A nanobody against the chaperone NapD

The binder covers a surface of NapD, a chaperone from Campylobacter ureolyticus, where a helix runs through a short loop into a strand. Charged and nonpolar side chains lie close together across this face.

Target sequence: MNISSLVVNLIDKNGLNLAIENLNKIKNCEVIAHQNNQIVVVLECESFDEQIKTFKEIECLENVKEACMVYNYEDSDVSLKQNFIDEVLNKELKAGVIKYSGNVKV

Starting nanobody: QLQLVESGGGLVQAGGSMRLSCAASGFSDDYVIGWHRQAPGKQRELVAKIADDYTVYDDSVKGRFTISRDNTKNTVYLQMNSLKVEDTAVYYCAAALLVGYRVQRYWGQGTQVTVSS

Folding the sequences together gives this model.
Amino acid sequence: MNISSLVVNLIDKNGLNLAIENLNKIKNCEVIAHQNNQIVVVLECESFDEQIKTFKEIECLENVKEACMVYNYEDSDVSLKQNFIDEVLNKELKAGVIKYSGNVKV
Amino acid sequence: QLQLVESGGGLVQAGGSMRLSCAASGFSDDYVIGWHRQAPGKQRELVAKIADDYTVYDDSVKGRFTISRDNTKNTVYLQMNSLKVEDTAVYYCAAALLVGYRVQRYWGQGTQVTVSS
């Protein structure tokens, strides 16, 4: 199990809501925050190959300029996923870069 | 060593066609690759991307440009049809791949495309 977060940079921030919808439709991909033209997603993939496939899908979505990985963790422990999400949100919120979405699952 | 080399740019009359090539040496098949362009005094903008079965185009080029990939030659092409003066720019090949925990991005040197009326 690979847990990672990506910052997805949009071309046009006016398309934010549609981009969030499209990202949330991707298997194992969850939007956890956004600000301006940036969206933070968490990927929970069974393998690195699945992570690569998901990265390619995200990079080729409409309105996506680029995606950057900010952290990755390989573990099957669900409690580590929550700690990872909390750490990402804490760092990004303190920097004033993102808005908390409030949808963090255990 | 990973390297991108563009070719095929030049001068063409409006309404004409041109095909750009990007030779991607040292890359595996697990990358997103595409074209960006930068007109004088403007920011670099995405033109098209391709990975596996996914393709995406900027709205300004939809229906006129086609991105394609020849994995046997590890080469990506941009077929540009119905060219307009506003397509004049330096065109850059760019690739992104996931290596371990990092997205790595590579850029070619650029090739000039000039569309005259």
């Amino acid at each position: 199990m690979n847990i990672s977060s990506l910052v997805v940079n949009l071309i046009d921030k006016n398309g934010l809501n549609l981009a969030i919808e499209n990202l949330n439709k991707i298997k194992n991909c969850e939007v956890i925050a956004h600000q301006n033209n940036q969206i933070v997603v968490v990927l929970e993939c069974e393998s690195f190959d699945e992570q690569i496939k998901t990265f390619k899908e995200i990079e080729c979505l409409e309105n996506v300029k680029e995606a950057c990985m900010v952290y990755n963790y390989e573990d099957s422990d669900v409690s580590l996923k929550q700690n990872f999400i909390d750490e990402v949100l804490n760092k990004e919120l303190k920097a004033g870069v993102i808005k908390y979405s409030g949808n963090v699952k255990v | 060593q990973l390297q991108l080399v563009e070719s095929g740019g030049g001068l063409v009359q409006a309404g004409g066609s041109m095909r750009l090539s990007c030779a991607a040496s040292g890359f595996s098949d697990d990358y997103v690759i595409g074209w960006h362009r930068q007109a004088p005094g403007k920011q670099r903008e995405l033109v098209a991307k391709i990975a596996d079965d996914y393709t995406v185009y900027d709205d300004s080029v939809k229906g006129r440009f086609t991105i394609s990939r020849d994995n046997t030659k590890n080469t990506v092409y941009l077929q540009m049809n119905s060219l307009k003066v506003e397509d004049t720019a330096v065109y850059y090949c760019a690739a992104a791949l996931l290596v371990g925990y990092r997205v790595q991005r590579y850029w070619g040197q650029g090739t000039q495309v000039t569309v005259s009326s």

Each chain is numbered sequentially, without an antibody numbering scheme. All structures and changes in binding described here are predicted, and none is measured. Each step makes replacements in the parent sequence, the best design up to that point, and is compared with it.

Step 1. V103F enlarges a CDR3 valine that rests against target F55. Per the model, binding moves sharply downward relative to the parent sequence. The variant has no reliably predicted placement on the target, so its contacts are unknown, but a phenyl ring is probably too bulky for the space beside F55.

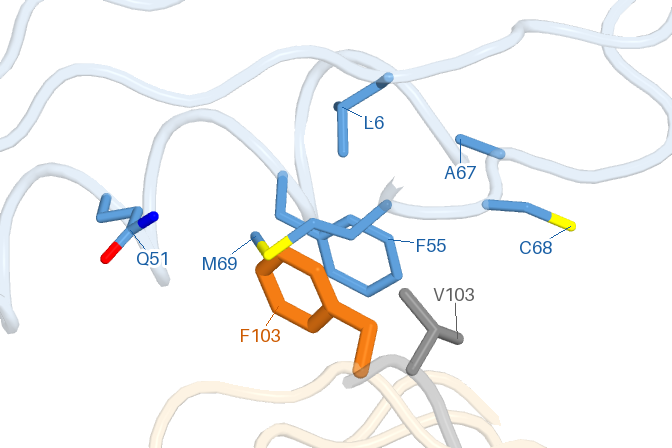
V103F with target Q51, F55, C68 and M69, showing the old side chain in gray, the new in orange and target residues in blue. Throughout, dashed lines are the polar contacts of just the one model drawn; the text follows the consensus of the predictions, so the two can differ.

Step 2. D29N alters a CDR1 aspartate that grazes target K56. R105W replaces a CDR3 arginine that forms salt bridges with target E59 and E66 and a hydrogen bond to the A67 backbone. With both included, the binder is expected to underperform the parent sequence badly. No dependable complex emerges, and the loss of arginine's charge pairing is the likelier cause.

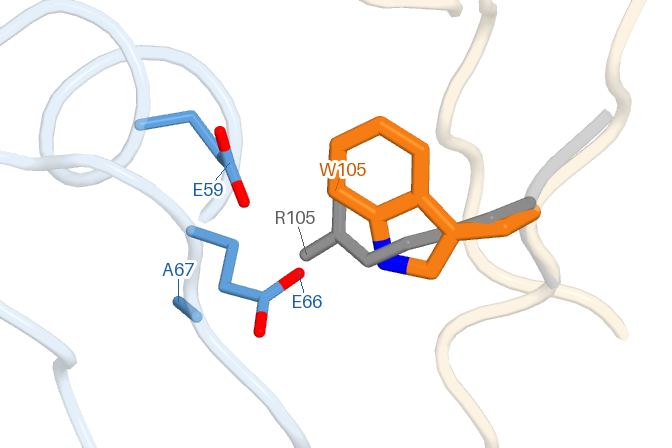
R105W with target E59, E66 and A67.

Step 3. D52I puts a hydrocarbon side chain in place of the CDR2 aspartate that lies against target K56 and pairs with its charge. The complex is predicted to form far less readily. Its geometry is uncertain, but isoleucine presumably deprives the lysine of a useful counter-charge.

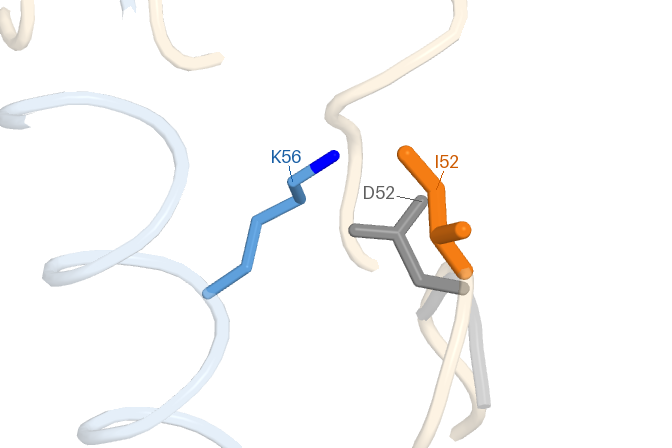
D52I beside target K56, with the variant laid onto the parent's pose.

Step 4. D52Q changes the same partner of target K56, while L98V shortens a CDR3 leucine nestled among target F48, Q51, I52, F55 and M69. The binder shows a large computed loss in affinity. Its placement is unresolved, and either the missing charge or a shorter reach into the nonpolar patch could be responsible.

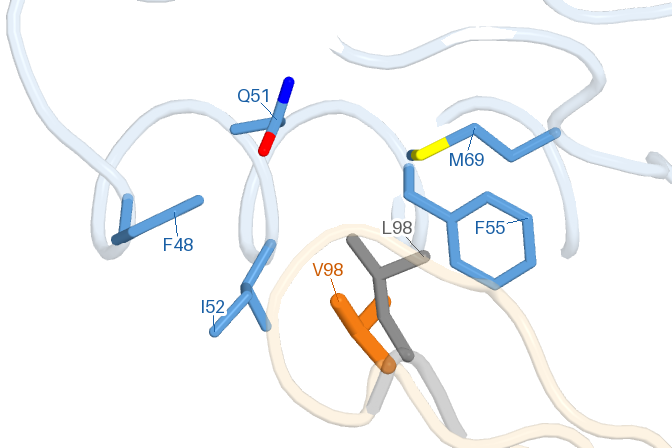
L98V with target F48, Q51, I52, F55 and M69.

Step 5. K49D reverses the charge of a CDR2 lysine that forms a salt bridge with target E59 and hydrogen bonds to the backbone of E59, V64 and K65. Modelled recognition is far poorer than in the parent sequence. No convincing arrangement is found, plausibly because aspartate cannot donate those bonds and would repel E59.

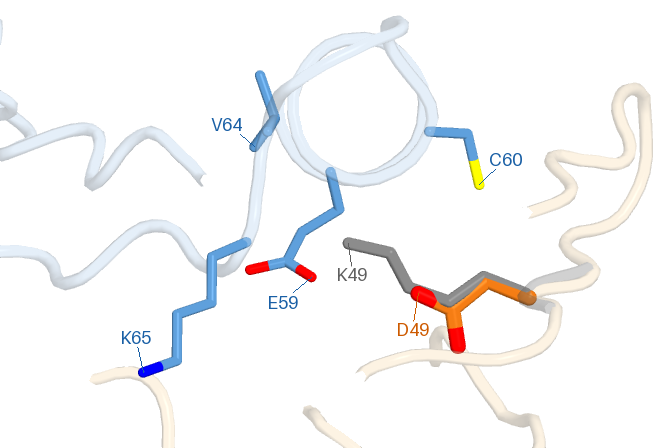
K49D with target E59, C60, V64 and K65, superposed on the parent's pose.

Step 6. R105Y exchanges the arginine that engages target E59, E66 and A67, this time alone. Predicted binding falls steeply, and the model settles on no clear complex. Tyrosine can donate a hydrogen bond but is neutral, which suggests that this acidic site calls for a positive charge.

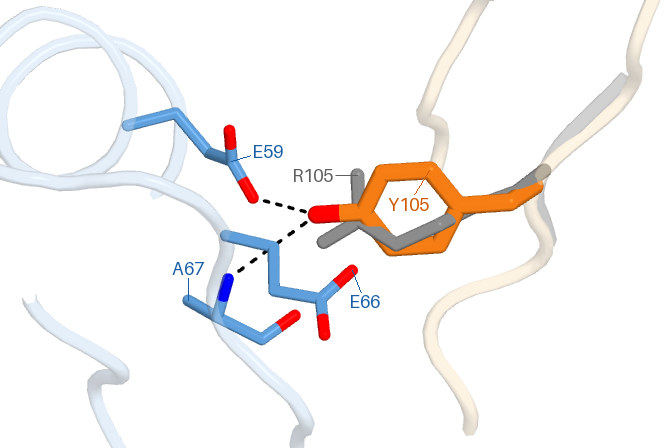
R105Y with target E59, E66 and A67.

Step 7. D52G removes the side chain paired with target K56, and L98T puts a small polar residue where leucine meets the patch around target F55 and M69. As long as both are included, the binder is predicted to trail the parent sequence by a wide margin. Contacts cannot be assigned with confidence. As in step 4, lost charge and lost packing are both plausible causes.

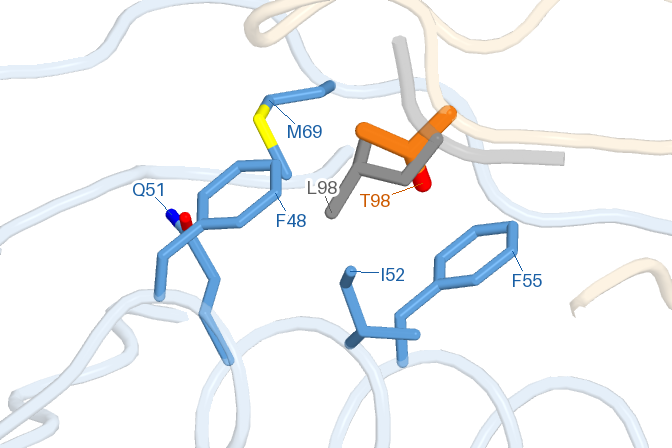
L98T with target F48, Q51, I52, F55 and M69.

Step 8. K49Y replaces the lysine bonded to target E59, V64 and K65, while Y54D replaces a CDR2 tyrosine lying on target E57 and C60. The modelled complex forms much less readily and has no well-defined structure. Tyrosine probably cannot reproduce the lysine's bonding, and the new aspartate may be repelled by E57.

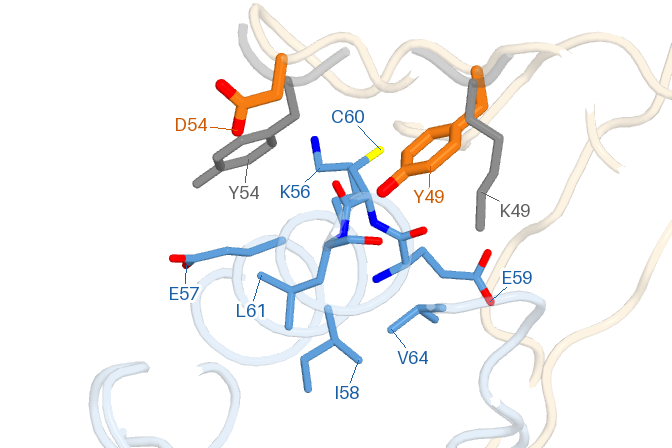
K49Y and Y54D with target E57, E59, C60 and V64, laid onto the parent's pose.

Step 9. V32S changes a CDR1 valine that touches target K56 and E59, and Y101S trims a CDR3 tyrosine that leans on target N72. The binder shows a predicted loss in affinity relative to the parent sequence. Its position on the target is uncertain. Both serines offer less packing surface, and either may account for the loss.

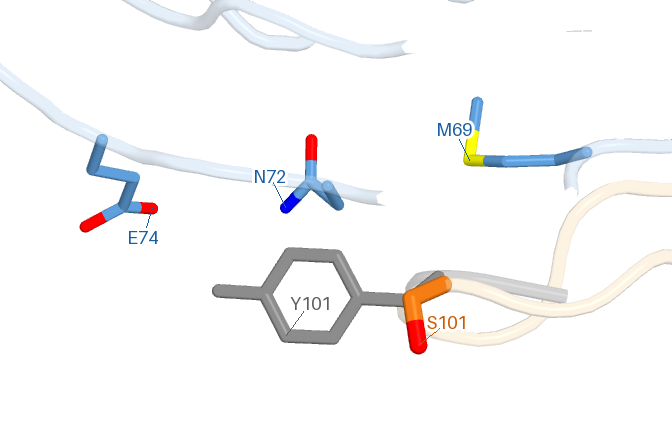
Y101S with target M69, N72 and E74.

Step 10. In CDR2, A51L enlarges an alanine set against target K56, and V56N replaces a valine touching target C60 and E62. Computed recognition is much poorer, with no trustworthy structure to inspect. Crowding by leucine is a reasonable guess, although the asparagine may also contribute.

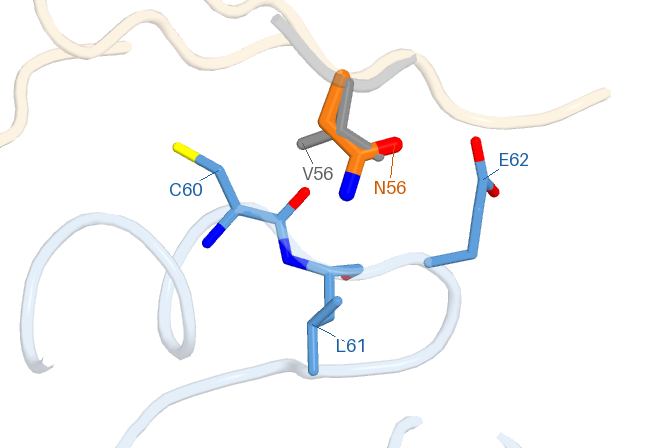
V56N with target C60, L61 and E62, superposed on the parent's pose.

Step 11. V56S alone puts a small hydroxyl side chain in place of the valine on target C60 and E62. Per the model, binding moves strongly upward, and this variant becomes the parent sequence. Serine still touches C60 and now hydrogen-bonds to its backbone, while binder Y54 gains a hydrogen bond to target E57. A compact donor seems to suit the end of the helix, where backbone carbonyls are often exposed.

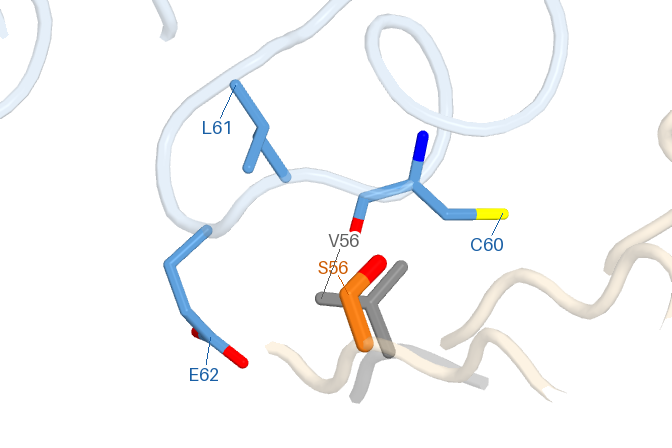
V56S with target C60, L61 and E62.

Step 12. V103T gives the valine's position beside target F55 a hydroxyl with little change in size. Q104E alters its CDR3 neighbor, which has no lasting target contact. With both included, the binder is expected to outbind the parent sequence, and both are carried forward. Threonine touches target C68 and M69 as well as F55, binder E104 makes no stable contact, and the backbone of binder D29 gains a hydrogen bond to target K56. The contacts point toward threonine, but the two effects are not separated.

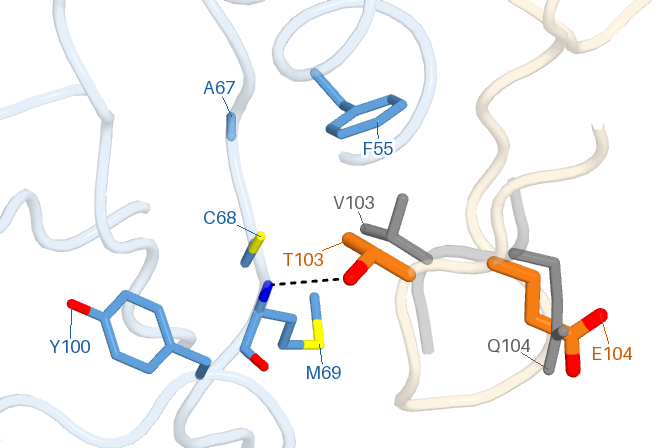
V103T and Q104E with target F55, A67, C68 and M69.

Step 13. S56R lengthens the serine bonded to the backbone of target C60. Y101F removes the hydroxyl from a tyrosine that rests on target N72 and, in this parent, hydrogen-bonds to E74. The complex is predicted to form less readily. Yet arginine touches target C60, forms a salt bridge with E62 and bonds to the L61 backbone, while phenylalanine keeps the N72 contact. These gains may not repay the lost hydroxyl bonds and the cost of ordering a long side chain.

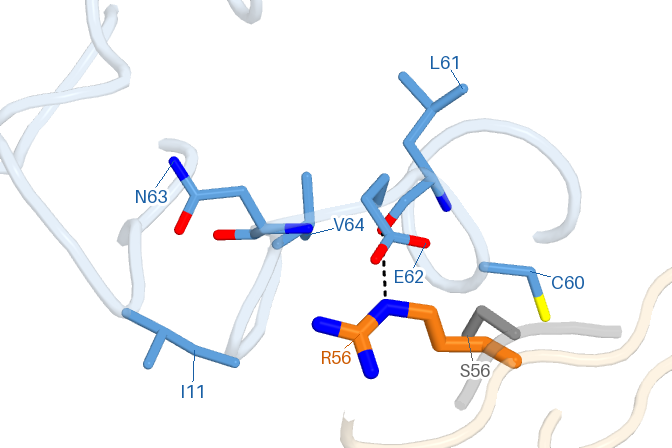
S56R with target C60, L61, E62 and V64.

Step 14. Y54L replaces the tyrosine that now lies on target K56, E57 and C60 and hydrogen-bonds to E57. L97I reshapes a CDR3 leucine that only brushes target F55. Computed affinity is about level with the parent sequence, which is retained. Binder L54 still meets target E57 and C60, and isoleucine has no persistent contact. The tyrosine's ring and hydroxyl therefore appear dispensable.

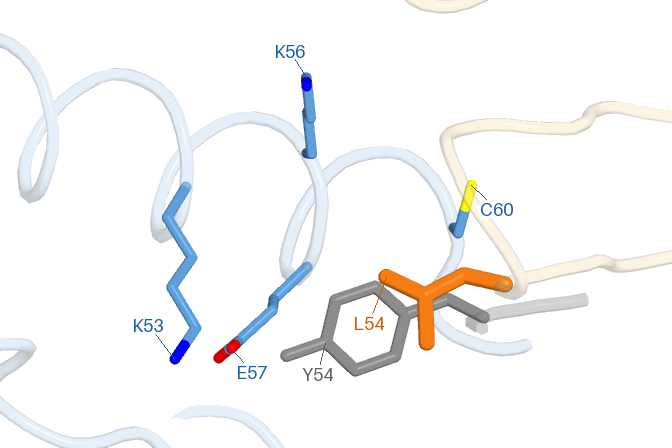
Y54L with target K53, K56, E57 and C60.

Step 15. Y54L again replaces the tyrosine on the target helix, now with L97R at the fringe of target F55. Predicted recognition improves over the parent sequence, and both replacements are kept. Binder L54 rests on target E57 and C60, while arginine only skims F55. Elsewhere, binder V32 gains contact with target F55, binder D30 loses its salt bridge to target K56, and binder L98 loses contact with target I52. Comparison with step 14 implicates the arginine, although its contacts do not explain the gain.

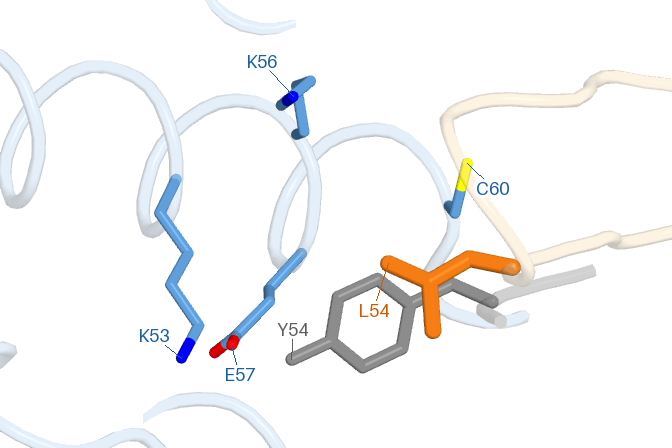
Y54L beside target K53, K56, E57 and C60.

Step 16. R97W replaces that arginine at the edge of target F55, and L98Y enlarges the leucine seated on target Q51, F55 and M69. Per the model, binding drops far below that of the parent sequence. Tryptophan finds no steady partner, whereas tyrosine also reaches target F48 and I52 and hydrogen-bonds to Q51. Binder Y101 now touches target E74, but binder V32 loses target F55. The larger ring may disturb the fit despite its added contacts, or the change at binder position 97 may be the costly one.

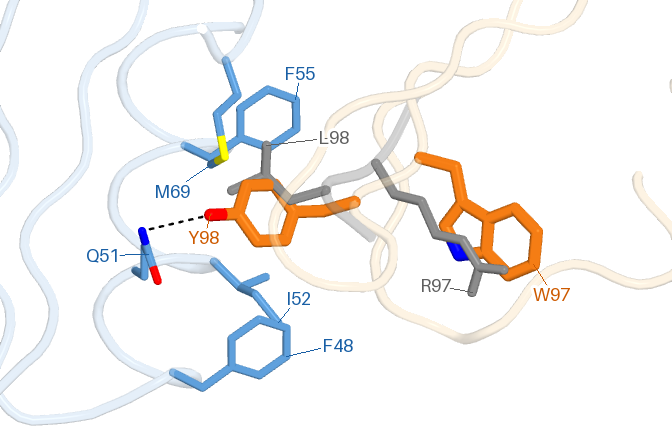
L98Y and R97W with target F48, Q51, I52, F55 and M69.

The highest-ranked design is the variant from step 15. It carries Y54L, V56S, L97R, V103T and Q104E, has a confidently modelled interface, and is predicted to bind far better than the starting nanobody.

Final sequence: QLQLVESGGGLVQAGGSMRLSCAASGFSDDYVIGWHRQAPGKQRELVAKIADDLTSYDDSVKGRFTISRDNTKNTVYLQMNSLKVEDTAVYYCAAARLVGYRTERYWGQGTQVTVSS

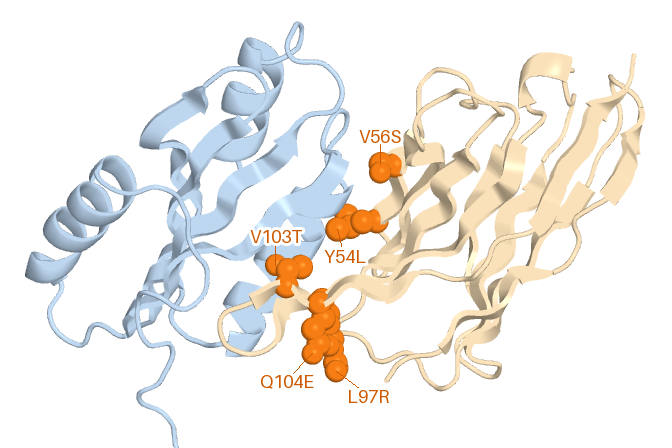
The whole final complex, with the target pale blue, the binder pale orange and side chains that differ from the start as orange spheres.

The predictions favor a binder that matches the charges on this face of NapD. Binder K49 and R105 supply positive charge near target E59 and E66 and donate hydrogen bonds to the backbone, while binder D52 supplies an acid for target K56. Replacements tried alone at each of these positions bring large predicted losses.

Around target F55 and M69, the predictions favor moderate size, with leucine at binder position 98 and threonine at 103, which in the final complex bonds to the backbone of target M69. Beside target C60 they favor serine at binder position 56, although its backbone hydrogen bond does not persist in the final model. Binder position 54 accepts tyrosine or leucine, and arginine is preferred at 97 for reasons that remain unclear.

The predictions argue against aromatic residues at binder positions 103 and 105. They also suggest caution in shrinking or enlarging binder L98, though that evidence comes only from paired replacements. Added contacts alone are a poor reason to choose a larger side chain on this surface.